# Minibinder variants against intraflagellar transport protein 122 homolog

Target sequence: MSSVEVPQSAPMYQYLEKKLFKQAYDVACLGVTDQDWAALAHEAMEGLDFDTAKKAFIRVRELRYLELLHSIEERRRRGETDNHLFLADFYAYQGKFGEAAKLYKRAGQEGKAMNMYTDLRMFEYAKVII

Starting binder: SPLSPAERRRLRREERRLFRQYNTLNKRLRRLGRELTRDPGSPRTVAQIRRTEAEMRRVRAQFFAVVDILEASQ

Here is the predicted structure of the unmutated complex.
Amino acid sequence: MSSVEVPQSAPMYQYLEKKLFKQAYDVACLGVTDQDWAALAHEAMEGLDFDTAKKAFIRVRELRYLELLHSIEERRRRGETDNHLFLADFYAYQGKFGEAAKLYKRAGQEGKAMNMYTDLRMFEYAKVII
Amino acid sequence: SPLSPAERRRLRREERRLFRQYNTLNKRLRRLGRELTRDPGSPRTVAQIRRTEAEMRRVRAQFFAVVDILEASQ
């Protein structure tokens, strides 16, 4: 039986609805569930607030996306601005290959979709052998 | 107990170093997975994958040990 600490989830989701990711993060720090932190991280990624997303992924100890976020930061620093590619990568990391492929295709990067699928399948295969 | 400003700066540098190290190891693991596809069952490639995965576990633990200290000192 969970005690209830906090209905602060509701205000966090109200801020997310308005795309106010930093404010949602501040509320989440007062105490929300791991599921709420994951939702904040995913919404911030989709809203392109990568700093907030990184902080939220750290809170749920999800390192899978830290490589992606580092890559996105470096690519933006070098001048890349095509948000479709960033979101495509994010969907691929989630295993949402159909969504990723559509975004890669819109950006003219259909070869990247094929490479992405191959890489992710091989990564999971290697982890199973070990 | 509170951290001095110098201790906090040192731990943040270590946090960034461990973050980069984990990302480098993850890239290596992906390359090794592709090599395994080209040469299934290669003992050399399997050994490299196992070493890389073990190092990633150690770096992950060190990263969160540093993060936990920094969060507790706020």

All structures and binding effects described here were computed rather than measured.

## The two binder helices

The first variant combined E53D and F64S in helix 2 of the starting binder, which had no reliable pose from which to read contacts. Binding was evaluated for the pair, which hurt it in the prediction. The pose remained uncertain, leaving the cause unclear. The starting binder stayed as the template, the best design so far.

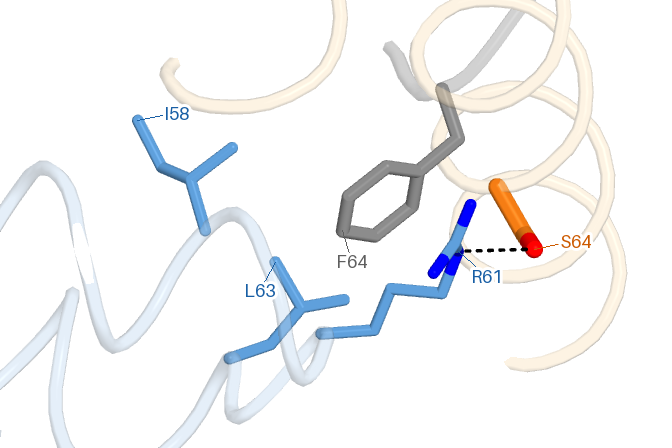
F64S is shown near target I58, R61 and L63, with the old side chain gray, the new one orange and target residues blue. Only one of the repeated predictions is pictured each time, with dashes for its possible hydrogen bonds; the text follows the consensus of the predictions, so the two can differ.

I49L changed another helix 2 residue whose contacts were unknown. The model called it neutral for binding. L49 lay against target A126 and I130, apparently to little benefit, and was not kept.

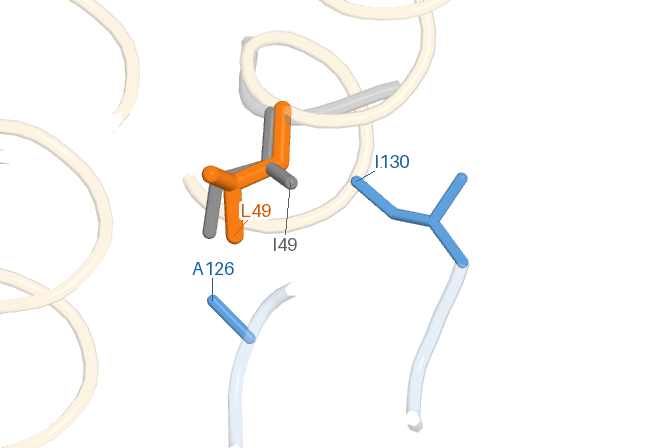
I49L is shown with target A126 and I130.

N23R was examined next, at a helix 1 asparagine that also lacked defined contacts. Predicted binding was greatly enhanced by it. R23 rested against target E67 and H70, hydrogen-bonded to H70 and formed a salt bridge with E74. A longer side chain probably reached this polar target helix more easily. This variant became the template.

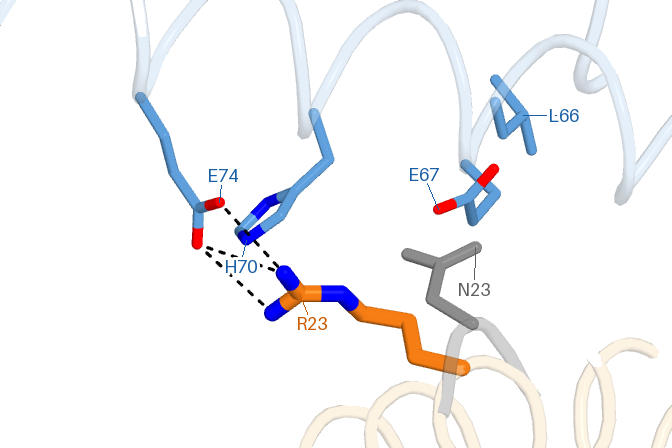
N23R is shown with target E67, H70 and E74.

F64W enlarged a helix 2 ring that sat against target I58, R61, L63 and L66. The mutation kept predicted binding steady. W64 met the same residues, although binder R60 lost its contacts with target R61. This largely hydrophobic patch seemed to accept either ring, and F64 stayed.

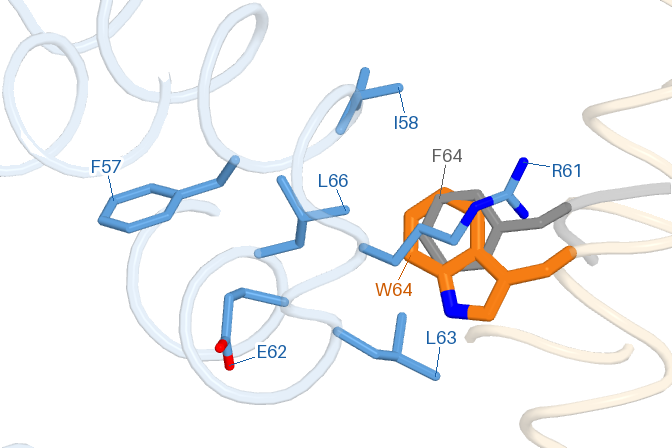
F64W is shown with target I58, R61, L63 and L66.

L36F was tried in helix 1, where the leucine had no consistent target partner; binding held steady, per the model. F36 reached target I129, but the contact apparently added little, and the mutation was dropped.

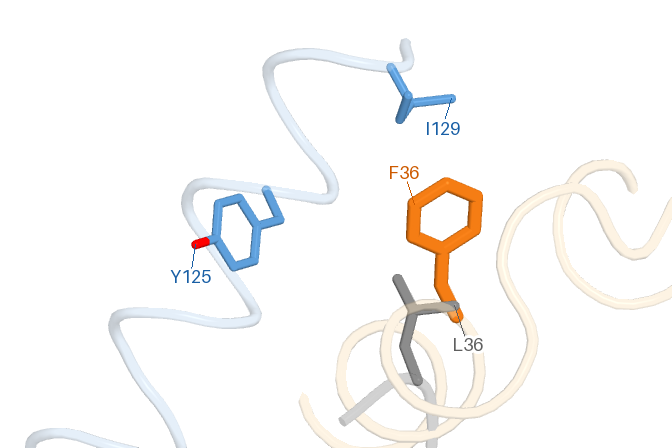
L36F is shown with target Y125 and I129.

## Polar contacts along the interface

R30Y and I49V came together. In helix 1, R30 had hydrogen-bonded to target Y93, while I49 had no lasting contact. Binding was evaluated for the pair, which hurt it badly in the model. Y30 met target F123 and V49 met target I130. Binder L36 gained target A126 and binder E71 formed a salt bridge with target R59, but binder F64 lost target L63. The lost interactions may have outweighed the new ones, though neither mutation could be blamed alone. Neither was kept.

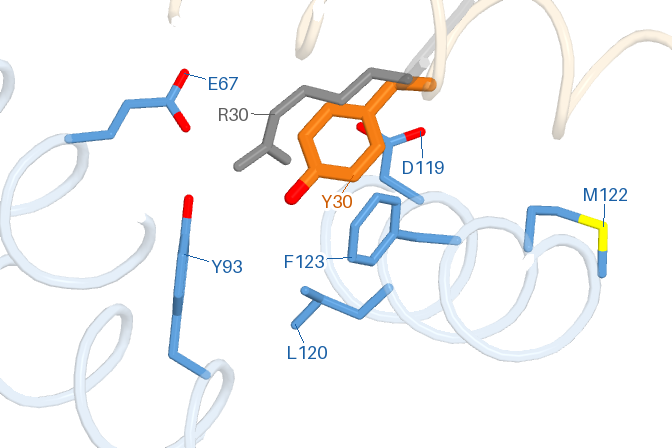
R30Y is shown with target Y93, D119 and F123.

R60Q replaced a helix 2 arginine that touched target R61 and L63 and hydrogen-bonded to the R61 backbone. The prediction made it a winner for binding. Q60 stayed against target L63 and bonded to the backbones of both R61 and L63. An amide can both donate and accept hydrogen bonds, which probably suited this stretch of backbone, and removing a positive charge near target R61 may also have helped. Q60 joined the template.

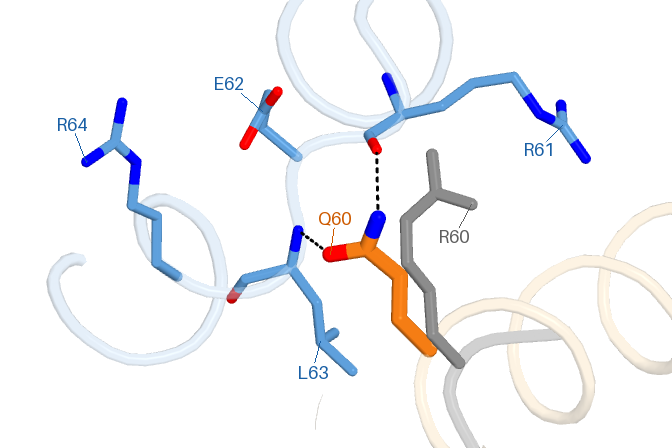
R60Q is shown with target R61, E62, L63 and R64.

L29M and Q60V were examined together, altering a helix 1 leucine with no regular partner and the glutamine bonded to the target backbone. Predicted binding was sharply diminished. M29 reached target F123, binder T37 gained target M122, and V60 still touched target L63. Valine's side chain cannot form hydrogen bonds, a plausible cause of the decline, although L29M may have contributed. Both were discarded.

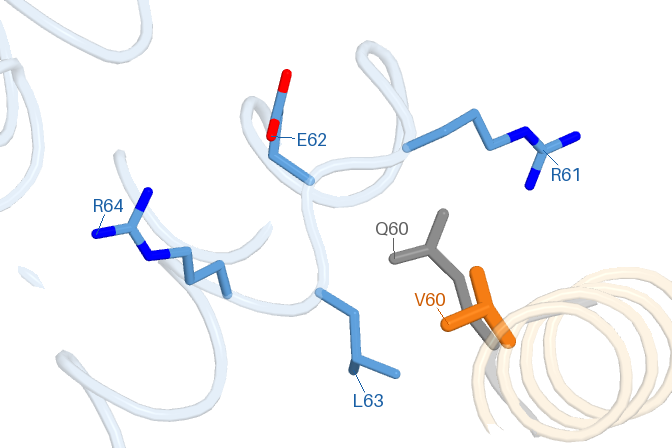
Q60V is shown with target R61 and L63.

## The contact face of helix 1

N26S shortened a residue that only grazed target E67 and Y93. The mutation left computed binding about level. S26 hydrogen-bonded to target E67, and binder R30 gained a salt bridge to the same glutamate. Such polar bonds compete with water, which may have limited their value. The template was unchanged.

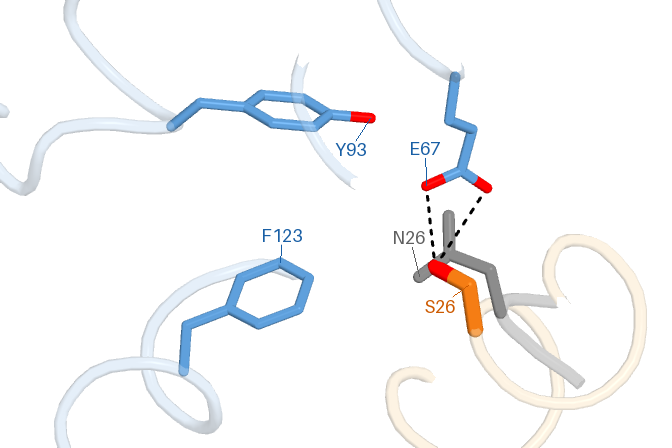
N26S is shown with target E67, Y93 and F123.

T37Y was tried at a threonine that leaned on target T118; modelled binding held steady. Y37 contacted target M122 instead, and binder L36 gained target A126. The exchange seemed roughly even, and the template again stood.

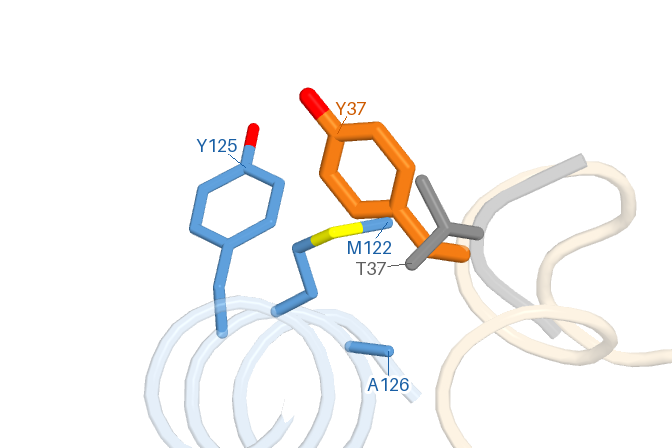
T37Y is shown with target M122, Y125 and A126, with the old binder overlaid on the new pose.

R23Q removed an arginine that lay along target E67 and H70, with a hydrogen bond to H70 and salt bridges to E67 and E74. Binding was evaluated for this mutation, which neither helped nor hurt in the prediction. Q23 retained only a contact with target E67. The salt bridges therefore seemed dispensable, at least with Q60 present, and arginine's earlier advantage over asparagine may have owed more to reach than to charge. R23 stayed.

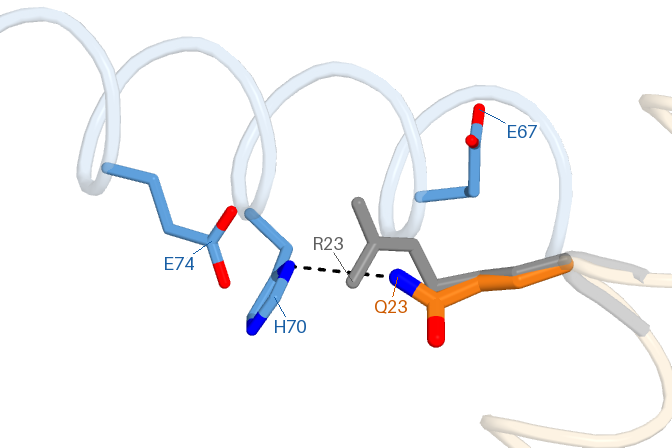
R23Q is shown with target E67, H70 and E74.

N26S and T37Y were then combined, replacing the residue that brushed target E67 and Y93 and the one against target T118. The model called the pair a winner for binding. S26 again bonded to target E67, while Y37 now covered both target M122 and Y125. Binder L36 gained target A126 and I130, and binder I49 gained target F123. Since each mutation alone had been neutral, the two probably worked together to seat the binder more closely. Both entered the template.

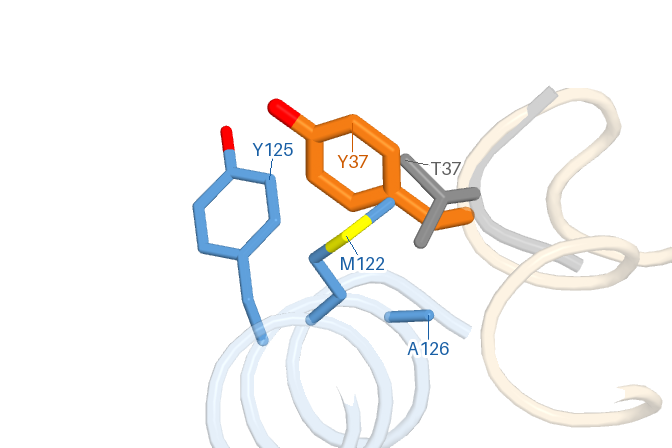
T37Y in the double variant is shown with target M122, Y125 and A126, with the old binder overlaid on the new pose.

## Contacts around target L63 and F123

R34N and Q60F were examined together. In helix 1, R34 had formed a salt bridge with target D119, while Q60 had bonded to the backbone of target R61 and L63. Predicted binding was greatly diminished, and the binder could no longer be placed reliably. Losing either polar anchor might have been responsible, and neither mutation was retained.

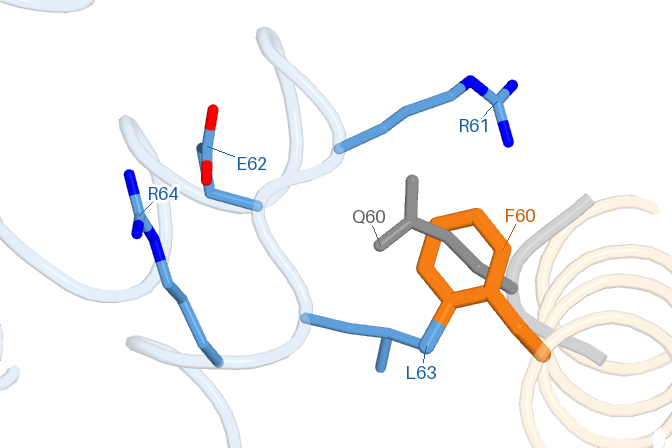
Q60F is shown with target R61, E62, L63 and R64.

G33W and F64Q changed a helix 1 glycine that skimmed target F123 and the ring against target I58, R61, L63 and L66. The pair lowered computed binding severely. No dependable pose emerged. Tryptophan may have crowded the interface, or glutamine may have suited the hydrophobic patch poorly. The variant was set aside.

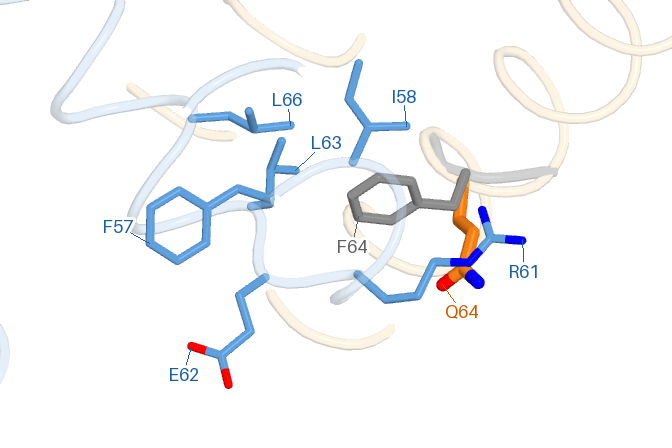
F64Q is shown with target I58, R61, L63 and L66, with the variant overlaid on the template's pose.

E53I was tried in helix 2, where the glutamate made only slight contact with target F123; binding dropped, per the model. I53 and binder R50 both reached target I130, but binder R30, R34 and L36 lost their packing against target M116, D119 and A126, respectively. The new helix 2 contacts seemed to come at the expense of helix 1, and E53 stayed.

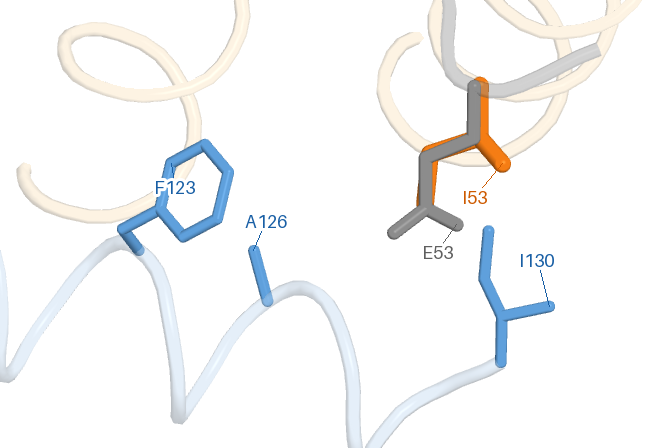
E53I is shown with target F123, A126 and I130.

## Aromatic residues beside target L63

Y22I replaced a helix 1 ring that lay across target L63, R64 and E67. Binding was evaluated for this mutation, which hurt it greatly in the prediction. The pose became uncertain, suggesting that a short, branched side chain could not replace the broad aromatic surface. Y22 was retained.

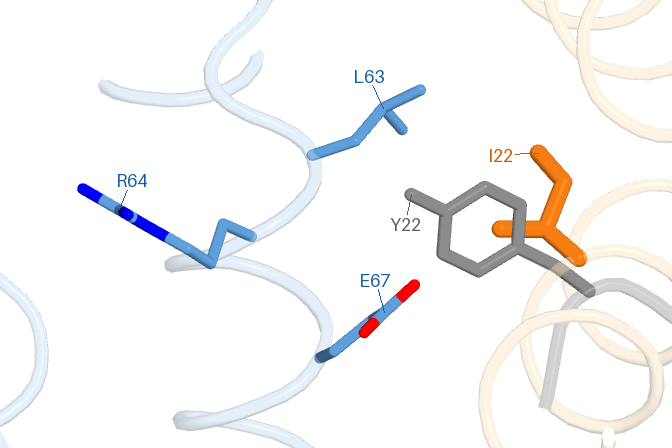
Y22I is shown with target L63, R64 and E67.

Y22F and F64K altered that same tyrosine and the phenylalanine against target I58, R61, L63 and L66. The model called the pair a heavy loser for binding. F22 kept the tyrosine's partners, whereas K64 touched only target R61. The pose shifted: binder V67 gained target R61, but binder R30 lost target M116 and binder L36 lost target A126 and I130. A positive charge on a hydrophobic patch beside an arginine was the likelier cause, although neither mutation was tested alone. Both were dropped.

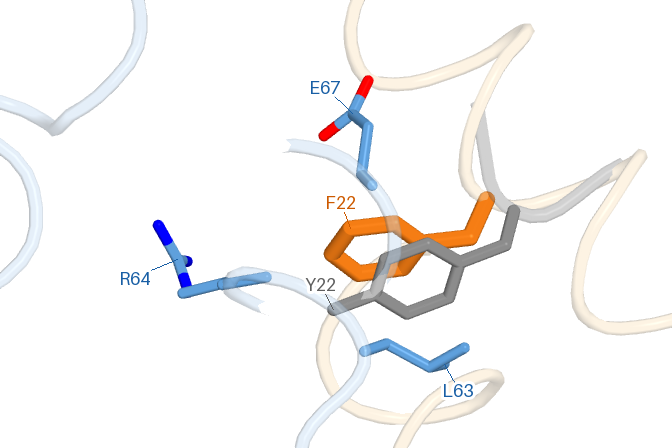
Y22F is shown with target L63, R64 and E67.

P40Y and F64W changed a loop proline that grazed target I129 and I130 and, again, the ring on the hydrophobic patch. Together they lowered predicted binding. W64 kept the phenylalanine's partners, but Y40 found no stable contact. Binder R23 lost its hydrogen bond to target H70, and binder L36 and I49 lost target I130 and F123, respectively. F64W had been neutral on an earlier template, so losing the proline's rigidity may have been the cause. Neither mutation was kept.

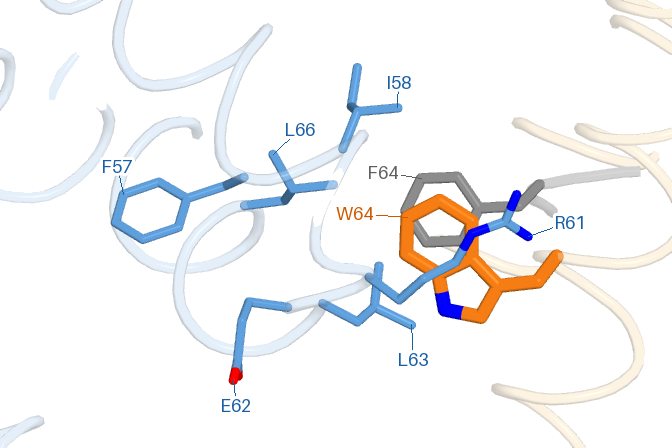
F64W in the double variant is shown with target I58, R61, L63 and L66.

## The whole interface

The best design carried N23R, N26S, T37Y and R60Q. It had a confidently modelled interface and was predicted to bind far better than the starting binder.

Final binder: SPLSPAERRRLRREERRLFRQYRTLSKRLRRLGRELYRDPGSPRTVAQIRRTEAEMRRVQAQFFAVVDILEASQ

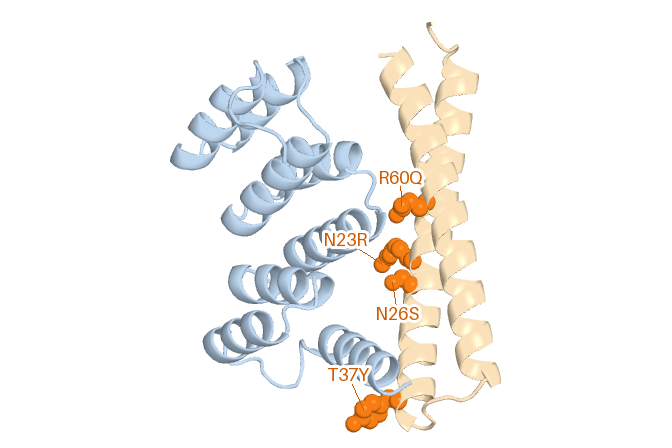
The final complex is shown with the target pale blue, the binder pale orange and side chains that differ from the start as orange spheres.

The predictions favored aromatic rings at binder positions 22 and 64, gathered around target L63 with the untested binder residues F19 and F63. Beside them, glutamine was preferred at position 60, where it bonded to the target backbone. Facing target E67 and H70, position 23 did best with a long polar side chain, either arginine or glutamine. Serine at 26 and tyrosine at 37 were favored as a pair, with binder L36, Y37 and I49 covering the hydrophobic target surface from M122 to I130.

The predictions argued against isoleucine at binder positions 22 and 53. With less certainty, because the mutations came in pairs, they also disfavored polar or charged residues at 64, hydrophobic residues at 60, bulk at 33, and replacing binder R30, R34 or P40. An added hydrophobic contact at the edge of the site was not enough by itself to improve predicted binding.